# Mutating a minibinder against a SpoIIAA-like protein

The target is a SpoIIAA-like protein from Pontibacter ummariensis: MPVIRSNAFAVEFDGVRGQLCLSCWDTPASEELQEGLEKALLYAEKNRVKHWLFDFRAIGTLCEEQEAWLQANFFSRMMKTMGAGNFVATVLSSECYQELLEEAGKAGLRSYNSFIIIHTFCDPVQARDWLNRSVLEPVS

The starting design is a 67-residue minibinder: SEVREELSKAKTKKEVAEIFKKFAKLLPGEAQYSAKVFYNFVLKSEDLTLEDQIYLVGQFFDFMASQ

Predicted structure:
Amino acid sequence: MPVIRSNAFAVEFDGVRGQLCLSCWDTPASEELQEGLEKALLYAEKNRVKHWLFDFRAIGTLCEEQEAWLQANFFSRMMKTMGAGNFVATVLSSECYQELLEEAGKAGLRSYNSFIIIHTFCDPVQARDWLNRSVLEPVS
Amino acid sequence: SEVREELSKAKTKKEVAEIFKKFAKLLPGEAQYSAKVFYNFVLKSEDLTLEDQIYLVGQFFDFMASQ
Repeated sequence: MPVIRSNAFAVEFDGVRGQLCLSCWDTPASEELQEGLEKALLYAEKNRVKHWLFDFRAIGTLCEEQEAWLQANFFSRMMKTMGAGNFVATVLSSECYQELLEEAGKAGLRSYNSFIIIHTFCDPVQARDWLNRSVLEPVS
Repeated sequence: SEVREELSKAKTKKEVAEIFKKFAKLLPGEAQYSAKVFYNFVLKSEDLTLEDQIYLVGQFFDFMASQ
């Protein structure tokens, strides 16, 4: 079910898996990304969706400005409004994935707090498998 | 807890950030990346109130202690 579509990306709700899926095919402008993700978060709040797939393989990583906004605004709002049990799978290109490993080691592939658990992958099948396991057996 | 006691005395966001940094240094090495990310999510947020930050930081260290 489409939630938002722009020139650079889309967010769709996968009702079978209970997941919000972001796909990029171009680099979005900051305003475009922010507006789209704000609408996606409102959708998640209304429909109680706590599982996210960010598929960034086509563009690699976001620029510093977009990444900072995501961290300080999107995820902070998720923590404030959604409570615990939020799971985020991020899929990077193999090149970006290896760069992350070189910069931060294996520790950089996972981030945990009481509200959001984030795992990073280069394989979308593994990302979806991890999200599906989290729906059945959430990590506390 | 020591973290909760210091948080109860915090009156500014700067004080909450300093408390976070102080106790994050005591976490095991495998938790350091998560602490760095949490700092960016909470302590760099313009939208969170002081009360929000105190609550979330307290929950973070409770969670880490349960690991």

The binder's third and fourth helices and their connecting loop meet two stretches of the target. One is a helix running through Q71, F75, S76, M79 and K80. The other runs from A104 through a strand and loop to I118. Below, residues numbered above 67 always belong to the target.

All structures and binding outcomes here are predictions, with no experiment behind them. Each step mutates the best design so far, called the parent sequence.

## Step 1: N to S at position 40, D to N at position 52

Binder N40 hydrogen-bonds to target Q71, and D52 forms a salt bridge with K80. By the model's reckoning, the variant is a far weaker binder than the parent sequence, which stays.

The model cannot place it reliably on the target. Serine may be too short to reach Q71, and asparagine lacks the charge to pair with K80, but the pair hides which change matters.

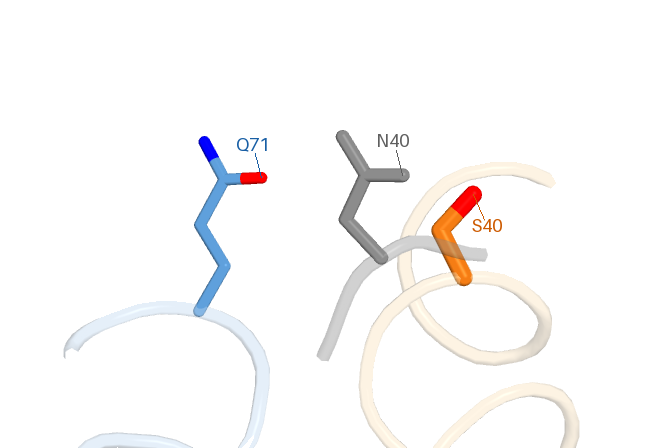
N to S at position 40 near target Q71, with the old side chain gray, the new one orange and target residues blue. Dashes in these pictures mark polar contacts in a single prediction; the text goes by what most predictions agree on, which may be fewer bonds.

## Step 2: F to W at positions 41 and 63

Binder F41 nestles among target Q71, F75, M79 and I118, while F63 lies against Y112, N113 and S114. The variant is predicted to perform much worse than the parent sequence and is dropped.

W41 additionally reaches N113 and I116, but W63 keeps only S114. Binder S34 loses its hydrogen bond to the Y112 backbone, and Y55 leaves F115. The larger rings may push the surfaces out of register.

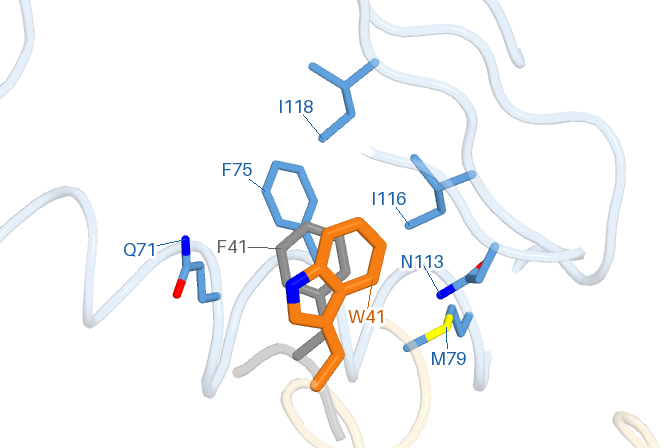
F to W at position 41, among target Q71, F75, M79, N113, I116 and I118.

## Step 3: F to M at position 41

Here the phenylalanine touching Q71, F75, M79 and I118 changes alone. The mutation greatly improves predicted binding, and this variant becomes the parent sequence.

M41 gives up I118, keeps the others and adds a backbone hydrogen bond to target S76. Elsewhere, binder Y33 gains R110 and L48 loses S76. Methionine is hydrophobic but slimmer and more flexible than a ring, which plausibly lets the helix settle better.

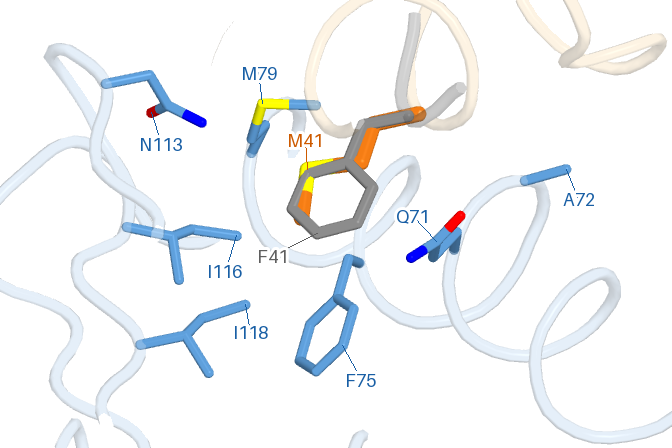
F to M at position 41, among target Q71, A72, F75, M79, N113, I116 and I118.

## Step 4: K to R at position 22, G to A at position 58

Neither binder residue has a lasting contact with the target. The variant is expected to bind about equally well, so the parent sequence stays.

The new side chains make no stable contact either, as suits mild changes outside the interface.

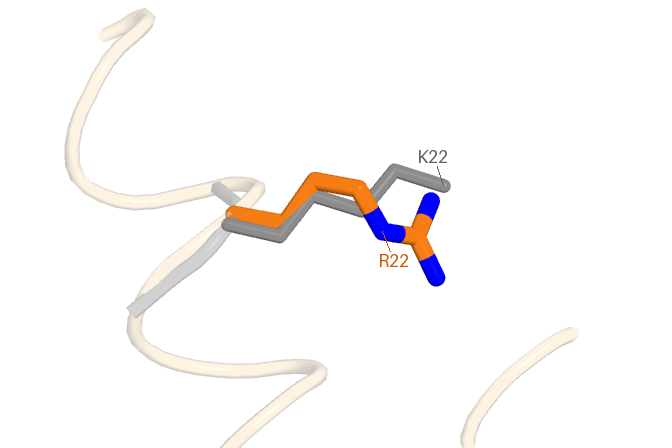
K to R at position 22, with no target residue close enough to draw.

## Step 5: S to V at position 45

Binder S45, in the loop, hydrogen-bonds to target S76 and the backbone of A72. Valine yields a binder modelled to grip far less firmly, and it is rejected.

No dependable docked structure emerges. Valine has no hydroxyl and adds branched bulk, so it likely removes a polar anchor.

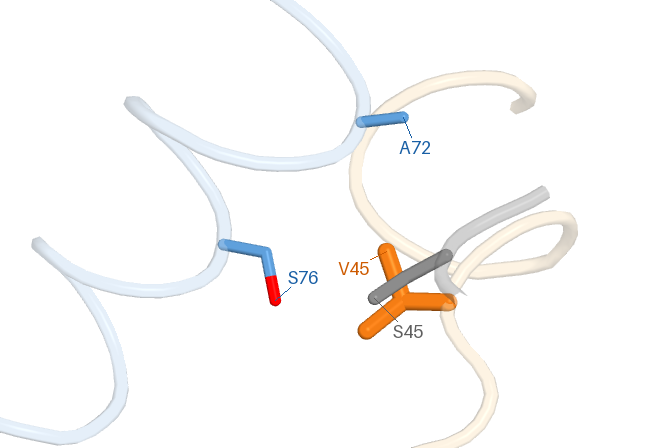
S to V at position 45, near target A72 and S76.

## Step 6: S to Y at position 34, F to L at position 63

Binder S34 touches target Y112 and hydrogen-bonds to its backbone, while F63 covers Y112 through S114. On evaluation, predicted binding is much weaker, and the parent sequence stands.

The binding arrangement is too uncertain to read. Tyrosine may not fit where serine sits against the strand, though leucine could also contribute.

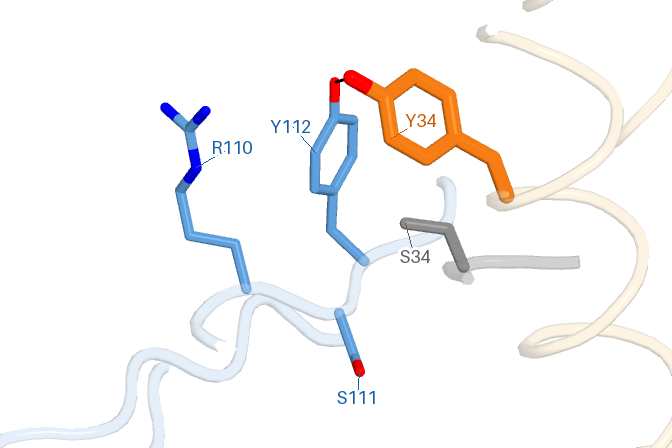
S to Y at position 34, near target R110, S111 and Y112.

## Step 7: F to W at position 38, L to M at position 48

Binder F38 rests against target N113, and L48 against K80. The model rates the variant a far weaker binder than the parent sequence, so it is discarded.

It finds no convincing placement. Crowding by tryptophan is one possibility, but neither mutation is tested alone.

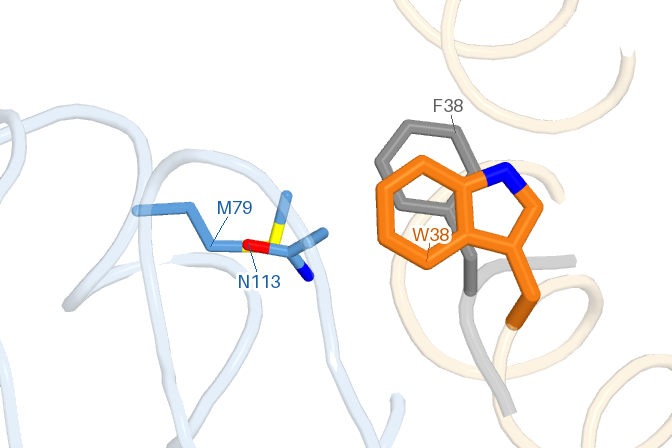
F to W at position 38, near target M79 and N113.

## Step 8: S to T at position 34, F to Y at position 63

Both original residues touch target Y112, with S34 bonding to its backbone and F63 extending to N113 and S114. In the prediction, the variant performs much worse and is set aside.

T34 still touches Y112 but loses the hydrogen bond, and Y63 keeps only S114. Binder M41 also loses its bond to S76. An extra methyl or hydroxyl may be enough to disturb this snug patch.

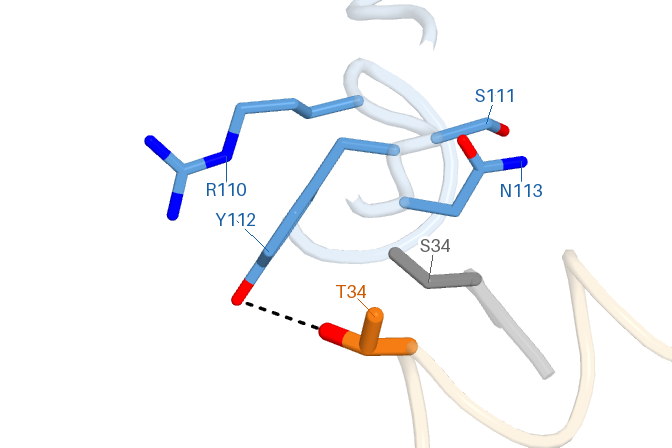
S to T at position 34, near target R110, S111, Y112 and N113.

## Step 9: A to L at position 31, L to I at position 56

Binder A31 only grazes target Y112, and L56 leans on F115. Together the mutations sharply weaken predicted binding, leaving the parent sequence in place.

L31 now presses against Y112 and I56 retains F115, but S34 no longer lies snugly against Y112. The new leucine may gain its contact at a neighbor's expense, although isoleucine's different branching could matter too.

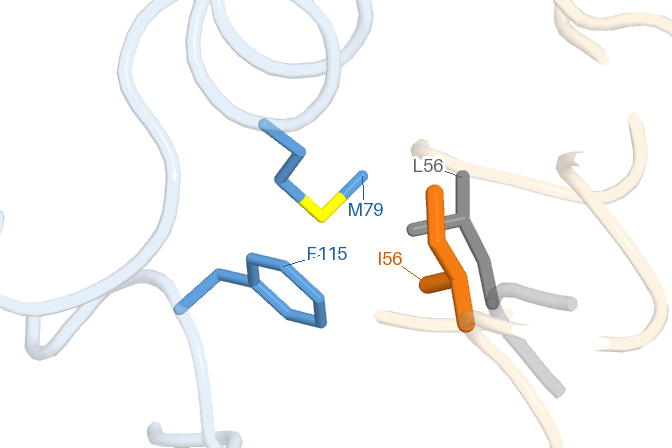
L to I at position 56, near target M79 and F115.

## Step 10: L to F at position 43, Q to R at position 59

Binder L43 has no regular target contact, while Q59 lies against F115. The variant probably binds better, according to the model, and becomes the parent sequence.

F43 stays off the target, and R59 remains against F115. Around them, binder V37 gains Q71, F38 gains M79, and D47 forms a backbone hydrogen bond to K80, while Y33 loses A107 and V42 loses M79. This suggests a small reseating of the binder, which either mutation could cause.

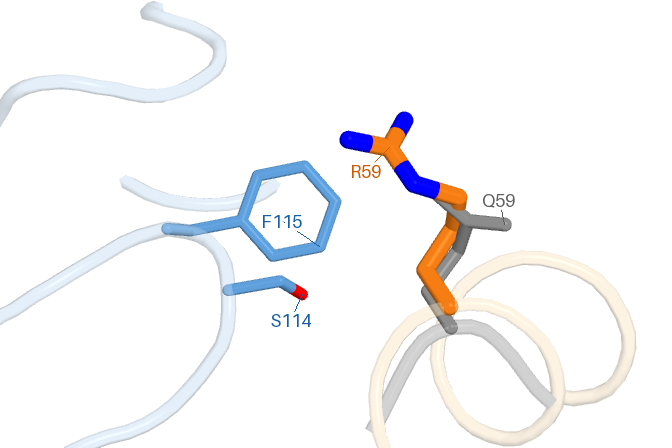
Q to R at position 59, near target S114 and F115.

## Step 11: S to D at position 34

The serine bonded to the target's Y112 backbone now changes alone. Aspartate yields a binder predicted to hold on far less firmly, and it is not kept.

D34 preserves both the hydrogen bond and the contact with Y112. However, binder Y33 loses R110 and S111, and V37 loses S111. The bond alone is evidently not enough, and the site seems to need a small, uncharged side chain.

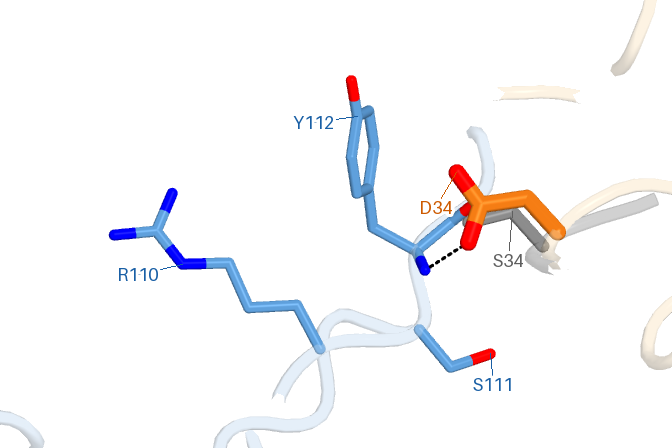
S to D at position 34, near target R110, S111 and Y112.

## Step 12: D to Q at position 52

Binder D52 sits against target K80 in a salt bridge. The variant is computed to bind about as strongly as the parent sequence, which is retained.

Q52 only brushes K80, so the salt bridge appears dispensable. That casts suspicion on position 40 in step 1, although the parent and the replacement differed there.

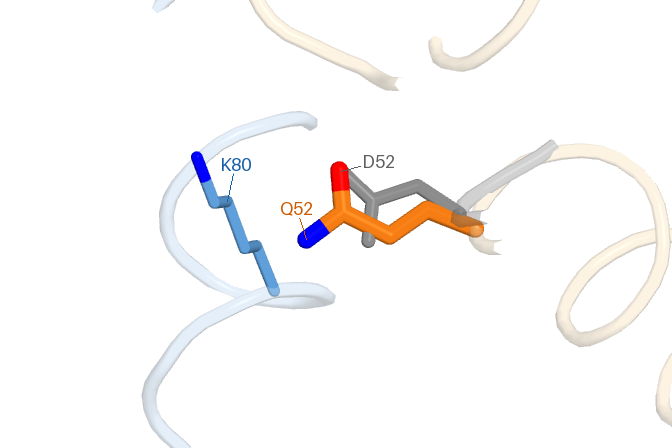
D to Q at position 52, near target K80.

## Step 13: F to M at position 63

Binder F63 spans target Y112, N113 and S114. By the model's estimate, the variant is about as good a binder as the parent sequence, which carries on.

M63 holds Y112 and N113 but releases S114. Meanwhile, binder R59 gains a backbone hydrogen bond to S114, and Q67 bonds to Y112, perhaps compensating. An aromatic ring seems optional here.

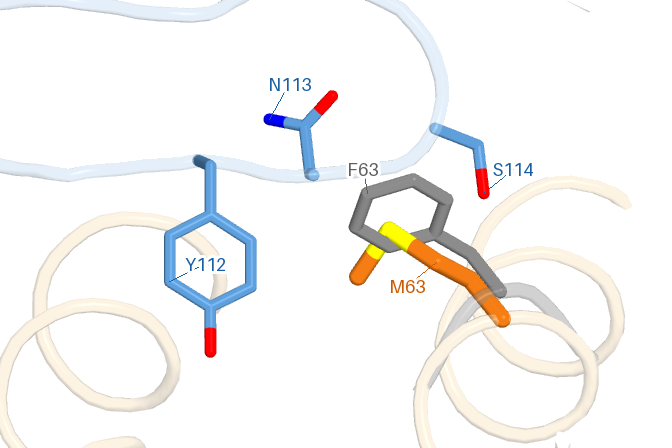
F to M at position 63, near target Y112, N113 and S114.

## Step 14: Y to E at position 33, F to R at position 60

Binder Y33 lies across target G108, R110 and S111, and F60 touches N113. Against the target, the variant's predicted performance is far worse, so it is dropped.

E33 makes no persistent contact. R60 keeps N113 and adds a backbone hydrogen bond to S114, but binder V37 loses S111 and S34 loosens against Y112. Losing tyrosine's broad surface is a likely cost, though a charge at position 60 may also hurt.

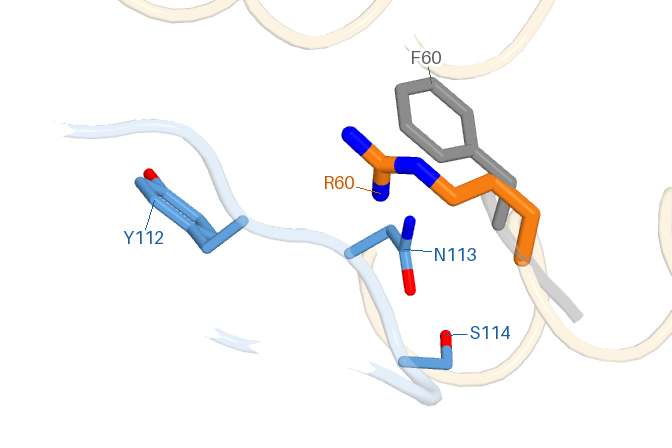
F to R at position 60, near target Y112, N113 and S114.

## Step 15: S to V at position 34, M to I at position 64

Both binder residues touch target Y112, and S34 also bonds to its backbone. The mutations greatly weaken modelled binding and are not carried forward.

V34 keeps the contact without the bond, and I64 hardly reaches Y112. Binder Y33 slips off R110 and S111, and V37 off Q71. This fits a preference for serine at 34, without clearing isoleucine.

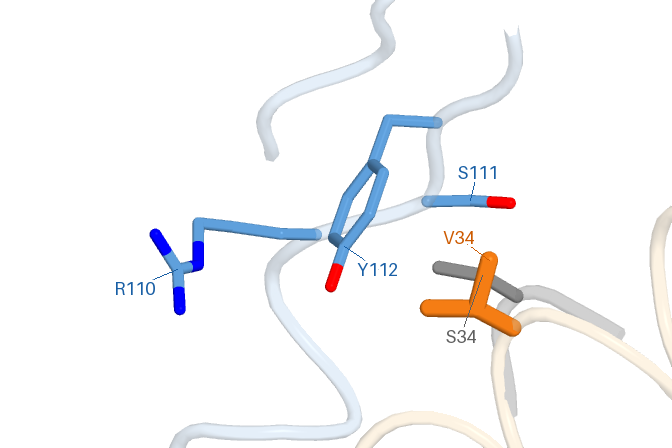
S to V at position 34, near target R110, S111 and Y112.

## Step 16: D to E at position 52, R to E at position 59

Binder D52 pairs with target K80, and R59 rests on F115. The variant probably binds about equally well in the model, so the parent sequence stays.

E52 preserves the salt bridge, and E59 still touches F115. Position 59 seems to supply contact surface without needing a positive charge.

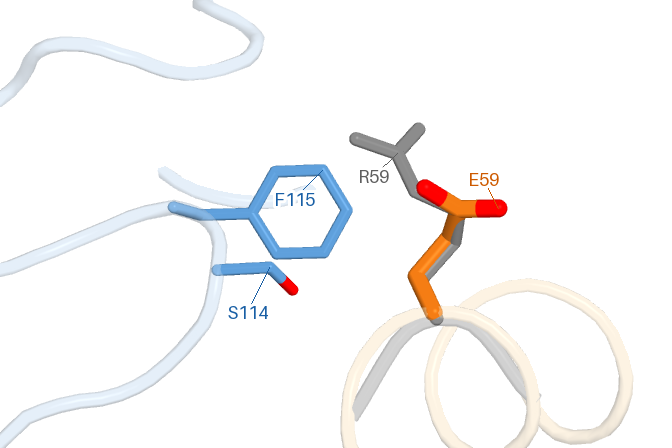
R to E at position 59, near target S114 and F115.

## The final design

The best design carries F to M at position 41, L to F at position 43 and Q to R at position 59. It is predicted to bind far better than the start, with a confidently modelled interface.

Its sequence is: SEVREELSKAKTKKEVAEIFKKFAKLLPGEAQYSAKVFYNMVFKSEDLTLEDQIYLVGRFFDFMASQ

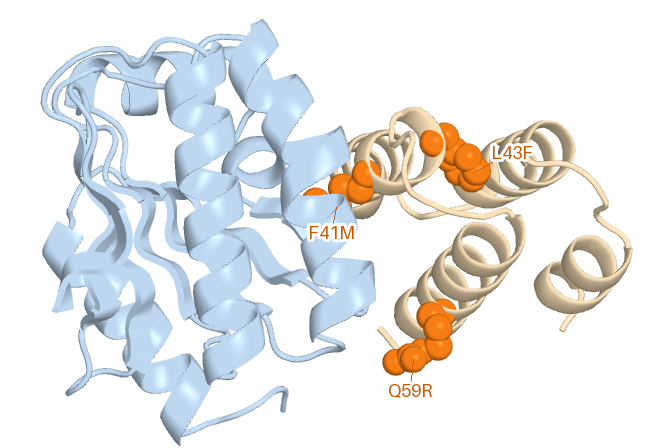
The final complex, with the target pale blue, the binder pale orange and side chains that differ from the start as orange spheres.

## What this target wants

The predictions favor a flexible hydrophobic methionine at binder position 41, against target Q71, F75 and M79. They also favor two small polar anchors: S34 at the Y112 backbone, and S45 at A72 and S76.

Around these, the favored design keeps Y33 along the target strand, N40 at Q71, F38 and F60 at N113, L56 at F115 and M64 at Y112. These are mutated only in pairs, so their individual importance is less certain. Position 63 accepts phenylalanine or methionine, and positions 52 and 59 appear forgiving about charge.

The predictions argue against added bulk or charge at 34, valine at 45 and, more tentatively, larger aromatics at 38, 41 and 63. A new contact seems to be worth little if it unseats its neighbors.